# Designing a minibinder for ribosomal protein L6e

How can a small helical protein cover a greasy surface while accommodating the charges around it? The target, putative ribosomal protein L6e from *Monocercomonoides exilis*, poses this problem at a site where hydrophobic I11, L13, I55 and F136 mingle with basic R21, R51 and R127.

Target sequence (possibly one domain of the protein): MKLCKPGQIAIVLAGRNKGRRVVCLKNLKNGLILCTGPYKMNGVPLRRFNRAYLILTKTRVNVSKVDLSGVREDMFRKKKLRFKKAHKDDFTQKKQRARNTKRTKELLALQKKIDKPLMDSIRKIPRMQGYLKSFFTLTNTQRPHMMRF

Starting binder, 66 residues: PLSDEEKVAIIAEELRRFLAELKAAGIDSPIELEMQLMERGKALFDKYGLPVSNPRAFKEAMEEAQ

Here is the predicted structure of the unmutated complex.
């Protein structure tokens, strides 16, 4: 299995962001790759992507000014809501909601911190903005009647 | 009859030849090359009766071609 090079563009083949192109930032454990669109460019937030569902392309953007030091893998773990009677008191539920809100705010701040230098690098490359905003349709061939107008 | 794996190998070879034709025609932008290669890959999957939505097969063909 091929590891990504930092800044490499990949195409997402499955999941919520299927059909989008993303910038690969860092190889993670268990075949996961940290990627973003960046969010400001095409709406893809910082997320872990399974390498098996990415096509790595020959296109790279410069990510040397992107600071990943604040990235922890636990930031991307899915949130849990517990509705069992063990959470009978409102205090326990309010504490879980506060932790979820704090993590969301941390992710938003990290996203903005990473987006800015990525956007600066992307703006320097001809046609890169249109490329990252483009969507690849993972269905069979284009229907001819849609091309007439 | 050809297996899905054999079809993927044939498609990857056709994509490599298509990529070489694009470069010989003077197309050297990695962005333009990738976009044309992806669309040709869709057409070839349709030609050979493979679903484009099969992400493993499509990934294999596209990466082997590059």
């Amino acid at each position: 299995m091929k590891l990504c090079k930092p800044g490499q563009i990949a195409i997402v083949l499955a999941g919520r962001n299927k059909g989008r192109r993303v910038v690969c930032l860092k190889n993670l454990k268990n075949g996961l790759i940290l990627c973003t669109g960046p969010y400001k460019m095409n709406g893809v937030p910082l997320r872990r992507f399974n390498r098996a569902y990415l096509i790595l392309t020959k296109t790279r953007v410069n990510v040397s000014k992107v600071d990943l030091s604040g990235v922890r893998e636990d930031m991307f773990r899915k949130k849990k809501l517990r509705f069992k009677k063990a959470h009978k008191d409102d205090f326990t539920q309010k504490k879980q909601r506060a932790r979820n809100t704090k993590r969301t705010k941390e992710l938003l701040a990290l996203q903005k911190k990473i987006d800015k230098p990525l956007m600066d690098s992307i703006r320097k490359i001809p046609r890169m903005q249109g490329y990252l905003k483009s969507f690849f349709t993972l269905t069979n061939t284009q229907r001819p009647h849609m091309m007439r107008f | 009859p050809l297996s899905d794996e054999e079809k993927v190998a044939i498609i990857a070879e056709e994509l490599r030849r298509f990529l070489a034709e694009l470069k010989a025609a003077g197309i050297d932008s990695p962005i333009e090359l990738e976009m044309q290669l992806m669309e040709r890959g869709k057409a070839l999957f349709d030609k050979y009766g493979l679903p484009v939505s099969n992400p493993r097969a499509f990934k294999e063909a596209m990466e082997e071609a590059q």

The binder meets the site with its second and third helices and the loop between them. All structures and binding effects here are model predictions, and experiments might show otherwise.

## Variant 1

Substituting P30→A, E34→S and F58→H makes predicted affinity far lower than the starting design's. The model no longer places the binder reliably. Originally, binder E34 forms a salt bridge with target R21, and binder F58 rests on target I55, F136 and L138. Removing a charge and making a hydrophobic contact more polar could both hurt.

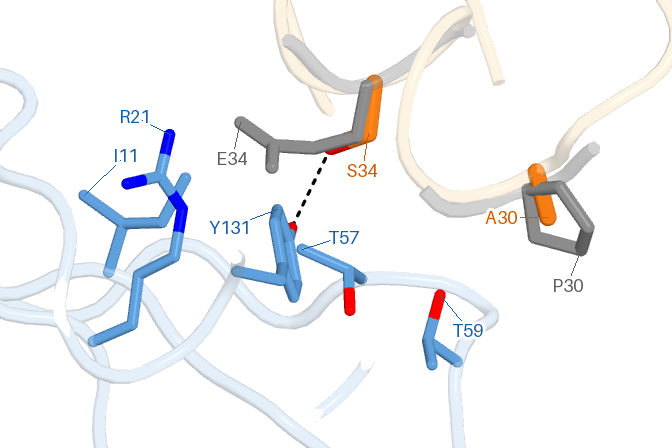
E34→S and P30→A near target I11, R21, T57, T59 and Y131, with old side chains gray, new ones orange and target residues blue. The close-ups each come from a single predicted structure, whose polar contacts are dashed; the description keeps to bonds found in a majority of the models.

## Variant 2

With I31→M and D46→Q, predicted affinity increases, and this becomes the best design so far. On helix 2, M31 keeps isoleucine's contacts with target R127, M128 and Y131 and adds T59. Binder Q46 hydrogen-bonds to target N140, which aspartate only grazed. Either side chain's longer reach may explain the gain.

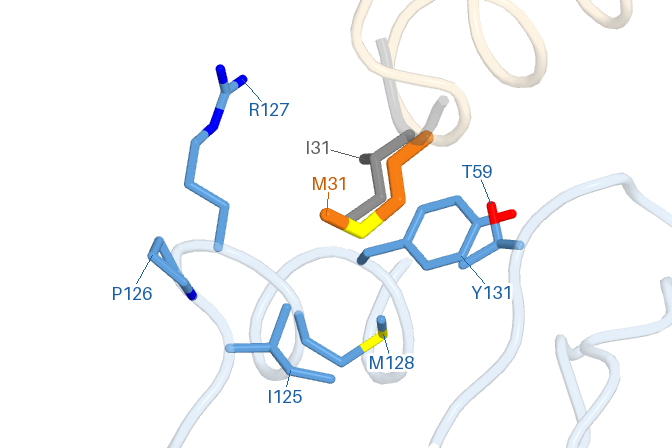
I31→M among target T59, R127, M128 and Y131.

## Variant 3

Combining M31→I with E63→L gives a poorer predicted binder, so neither is kept. Binder I31 retains only target Y131, while L63 on helix 3 gives up a salt bridge to target R51. Both lost packing and lost charge pairing plausibly contribute.

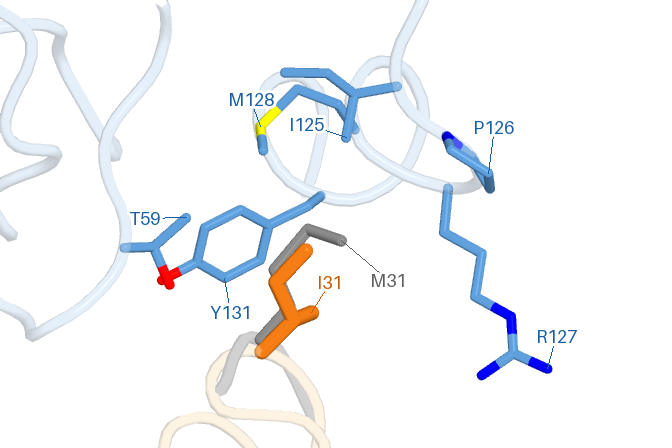
M31→I beside target T59, R127, M128 and Y131.

## Variant 4

E39→H and K59→N make the design much less likely to bind, by the model, and are dropped. Binder H39 scarcely reaches target F136, where glutamate packed. Binder N59 hydrogen-bonds to the target backbone but loses lysine's packing on L13 and A52, perhaps because its carbon chain is shorter.

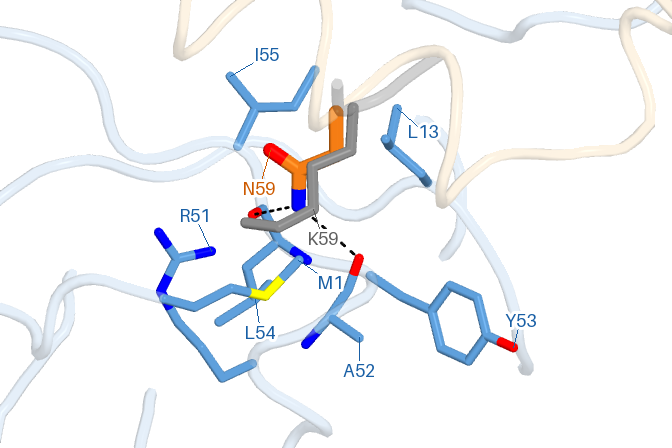
K59→N near target L13, A52, L54 and I55.

## Variant 5

Predicted affinity is higher with E32→D, K59→R and E60→R, and all three join the best design so far. Binder D32 preserves the salt bridge to target R127, and R60 makes no lasting contact. Binder R59 trades target L13 for packing on M1 and L54, keeps A52 and I55, and hydrogen-bonds to the A52 backbone. Arginine's reach may help despite the like charge of target R51, though its effect is not isolated.

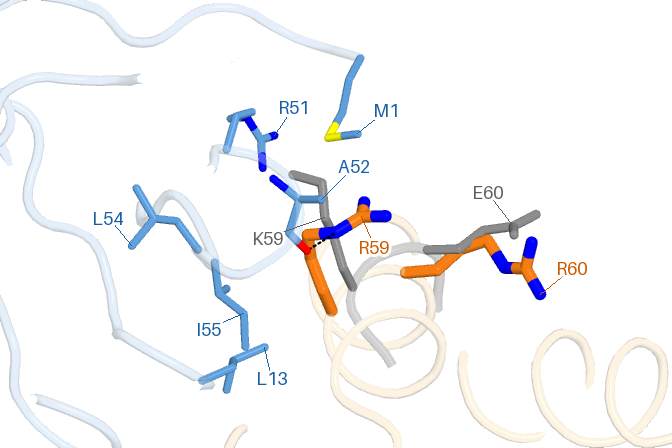
K59→R and E60→R, with target M1, R51, A52, L54 and I55.

## Variant 6

M31→I, E39→G and E63→K decrease predicted affinity sharply. Binder I31 again holds only target Y131, and G39 has no side chain to lay on target F136. Binder K63 loses glutamate's contacts with target R51, I55 and L56, and its reversed charge probably suits this basic patch poorly.

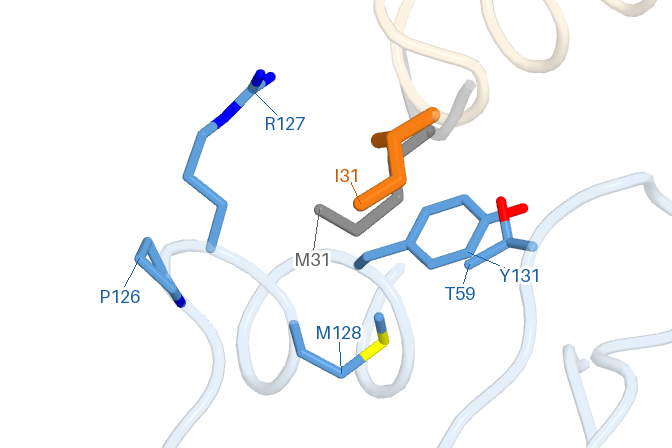
M31→I next to target R127, M128 and Y131.

## Variant 7

The variant carrying E39→Q, V52→Y and R59→M is a poorer predicted binder. Binder Q39 slips away from target F136, and Y52, in the loop, touches target L138 just as valine did. Binder M59 packs only on target L13 and A52. Unable to donate a side-chain hydrogen bond, it may be an incomplete replacement for arginine.

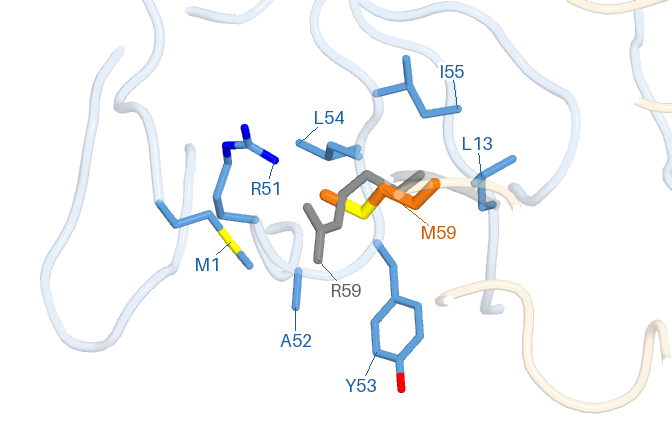
R59→M near target M1, L13, A52, L54 and I55.

## Variant 8

After E34→S, K42→Y and R56→T, predicted affinity is far lower. Binder S34 still hydrogen-bonds to target Y131 but loses the R21 salt bridge and packing on I11 and T57. Binder Y42 keeps target F136 without lysine's hydrogen bonds to T137 and Q142, and T56 leaves target Y53. The drop may reflect these losses together.

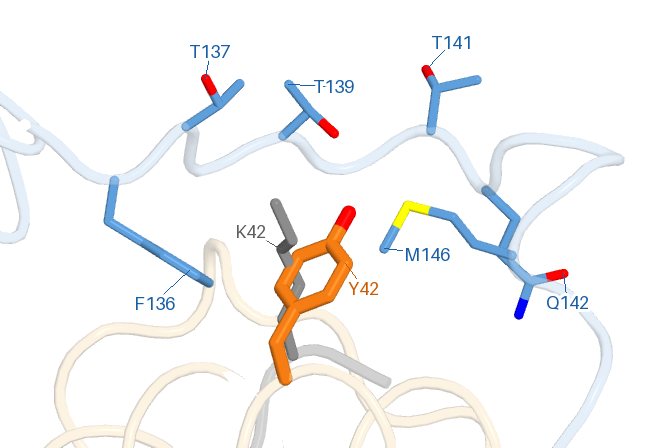
K42→Y beside target F136, T137 and Q142.

## Variant 9

D28→N, Q36→K and K47→Q leave predicted affinity about the same and are not kept. None of these binder positions contacts the target steadily, before or after, which probably explains their tolerance of altered charge.

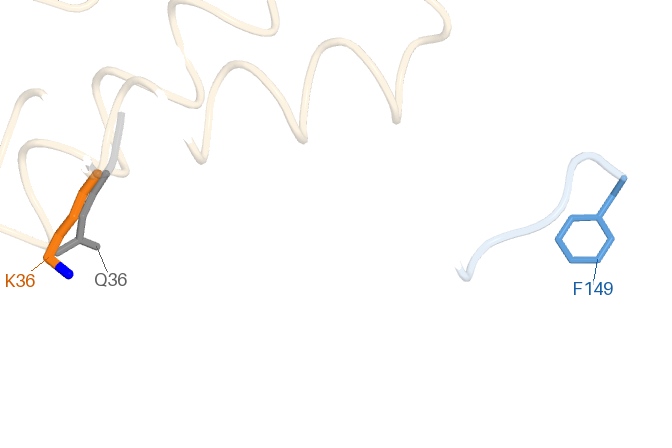
Q36→K with target F149.

## Variant 10

With E5→D and K47→Q, predicted affinity is essentially unchanged. Binder position 5 lies on helix 1, away from the interface, and position 47 again finds no partner.

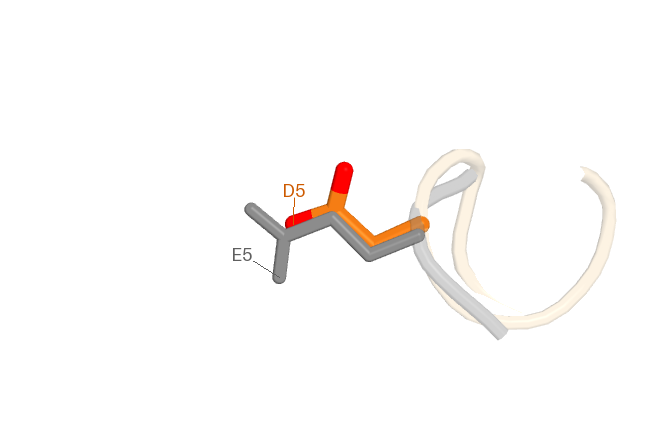
E5→D, with no target residue close enough to draw.

## Variant 11

A12→R and E64→D yield a comparable predicted binder. Neither position engages the target. A hydrogen bond appears between binder S29 and target R127, without evident benefit.

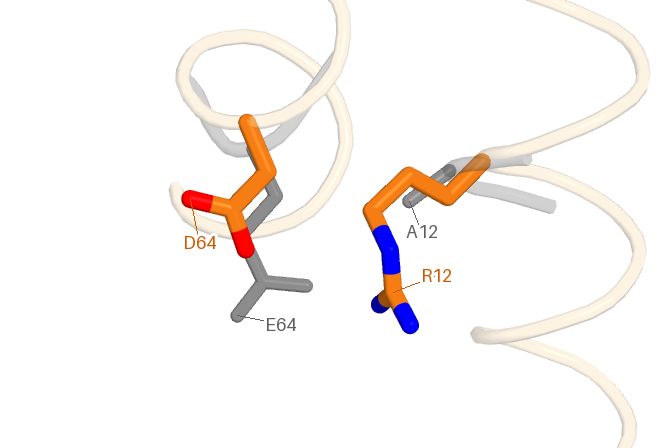
A12→R and E64→D, with no target residue near enough to show.

## Variant 12

Predicted affinity holds steady with Q36→E and K42→R. Binder E36 stays out of contact. Like lysine, binder R42 packs on target F136 and hydrogen-bonds to the T137 backbone, suggesting that either long, basic side chain serves. The bond to target Q142 disappears at little apparent cost.

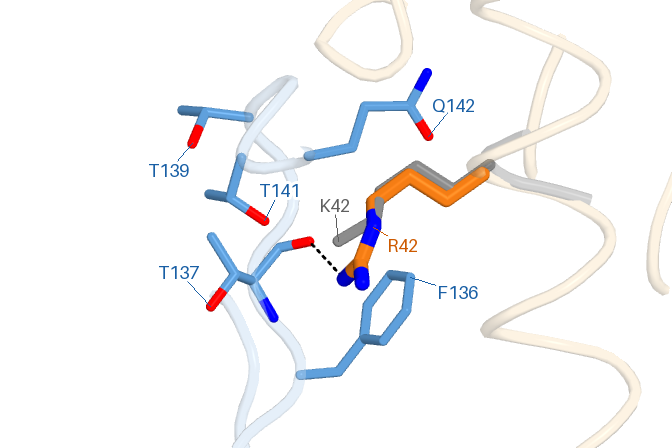
K42→R near target F136, T137 and Q142.

## Variant 13

D32→E, E39→R and R59→F lower predicted affinity. Binder E32 keeps the salt bridge to target R127, but R39 leaves target F136. Binder F59 settles against target I11, L13, I55 and F136, and the pose shifts. Binder E34, M38 and K42 each lose a packing partner, so the ring's new contacts may come at their expense.

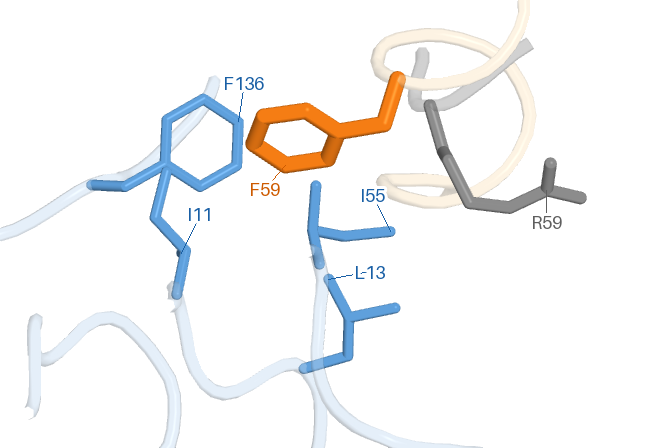
R59→F with target I11, L13, I55 and F136, the old binder laid onto the new pose.

## Variant 14

With R59→H and E63→L, the design is less likely to bind, by the model. Binder H59 still packs and hydrogen-bonds to the target backbone, but no longer reaches target M1. Binder L63 loses its hold on target R51, I55 and L56. As in variant 3, the missing acid is a plausible cause.

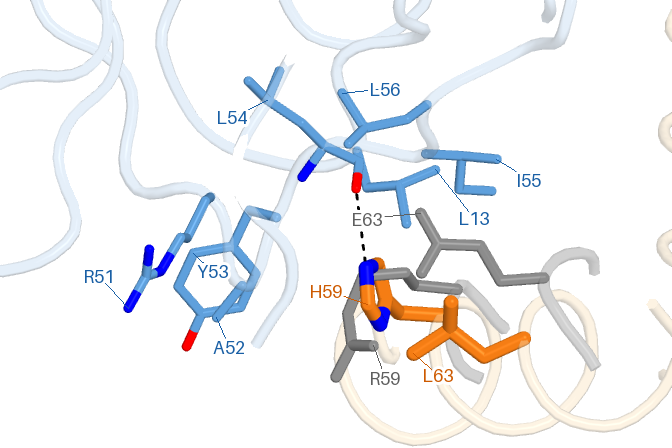
R59→H and E63→L near target L13, R51, A52, I55 and L56.

## Variant 15

Predicted affinity decreases greatly with E34→W and M38→I. Binder W34 packs on target I11, I55 and T57 but forfeits the polar links to R21 and Y131. The shorter, branched binder I38 keeps target F136 while losing I11 and I55. The pose shifts, and added bulk seems a poor exchange for the original fit.

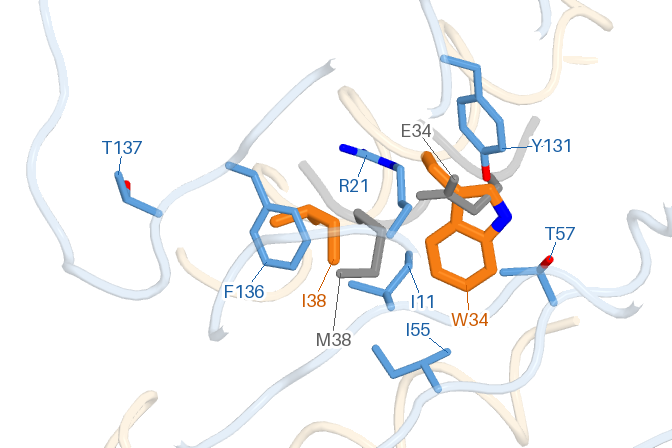
E34→W and M38→I among target I11, R21, I55, Y131 and F136.

## Variant 16

R56→Y, R59→Y and Q66→R give a much poorer predicted binder. Binder Y56 still rests on target Y53, and R66 gains a hydrogen bond to the target L56 backbone. Binder Y59 hydrogen-bonds to target R51 but stops packing on A52, L54 and I55. Binder E63 also loses its contacts, suggesting disruption along helix 3.

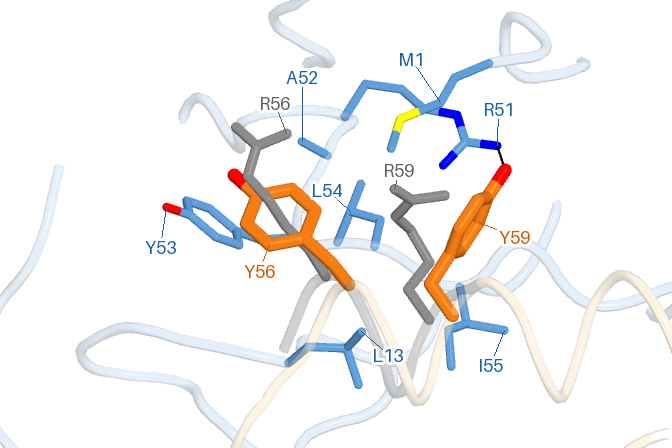
R59→Y and R56→Y beside target M1, R51, A52 and Y53.

## Variant 17

S53→T and R56→K make little difference to predicted affinity and are not adopted. Both are conservative substitutions: binder T53 brushes target L138 as serine did, and K56 preserves the packing on target Y53.

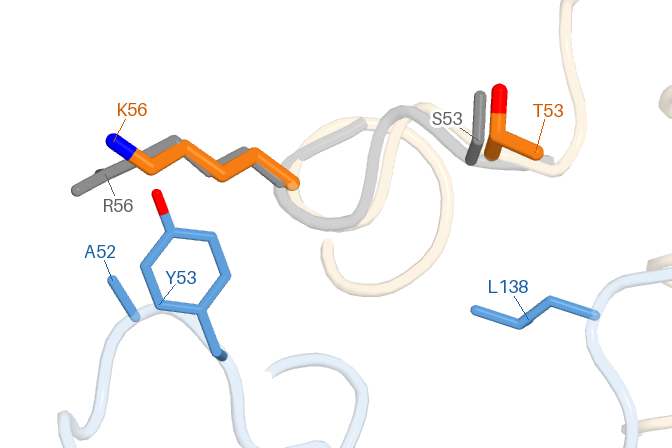
R56→K and S53→T with target A52, Y53 and L138.

## Variant 18

Predicted affinity is lower with M38→F, V52→F and Q66→W. Binder F38 keeps methionine's partners, F52 adds target T139 and N140, and W66 packs on target T57 and K58. Binder M31, E39 and R59 each lose a contact, but the contacts alone do not clearly explain the decline.

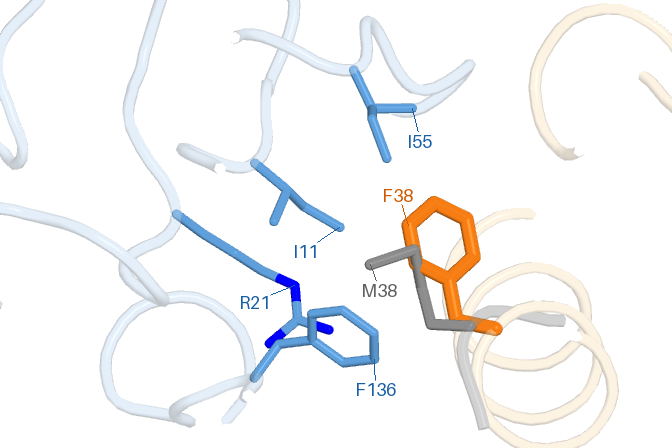
M38→F among target I11, R21, I55 and F136.

## The final design

Variant 5 is the best overall, with a confidently modelled interface and far higher predicted affinity than the start. It carries I31→M, E32→D, D46→Q, K59→R and E60→R.

Final sequence: PLSDEEKVAIIAEELRRFLAELKAAGIDSPMDLEMQLMERGKALFQKYGLPVSNPRAFRRAMEEAQ

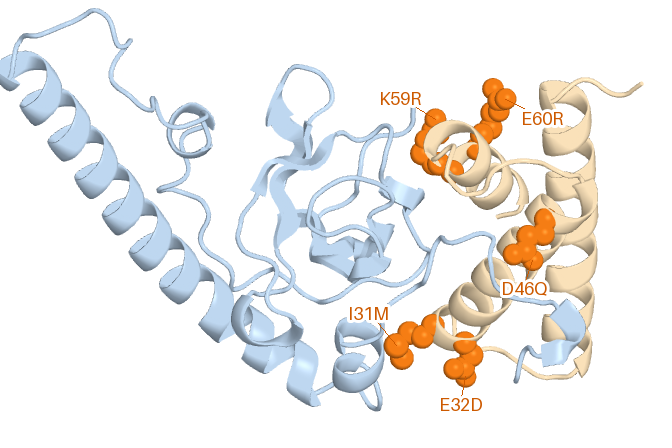
The final complex, target pale blue and binder pale orange, with side chains that differ from the start shown as orange spheres.

## What this target wants

The predictions favor a hydrophobic center bordered by well-placed charges, although substitutions were always tested in groups, so individual preferences are inferences. Binder M38, F58 and M62 cover target I55, with the first two also reaching F136. Binder M31 and M35 lie against target Y131, and V52 and P55 meet target L138 and L13, respectively.

Around this center, the model favors acids at binder positions 32, 34 and 63, facing target R127, R21 and R51. Long, basic side chains suit binder positions 42, 56 and 59, where they can pack and, at 42 and 59, also hydrogen-bond to the target backbone. Lysine and arginine look interchangeable at 42 and 56, while the best design has arginine at 59.

The predictions argue against replacing binder E34 or E63, returning M31 to isoleucine, or putting rings at position 59. Extra aromatic bulk at the interface brings no predicted gain in the combinations tried, and positions without target contact mostly appear to tolerate change.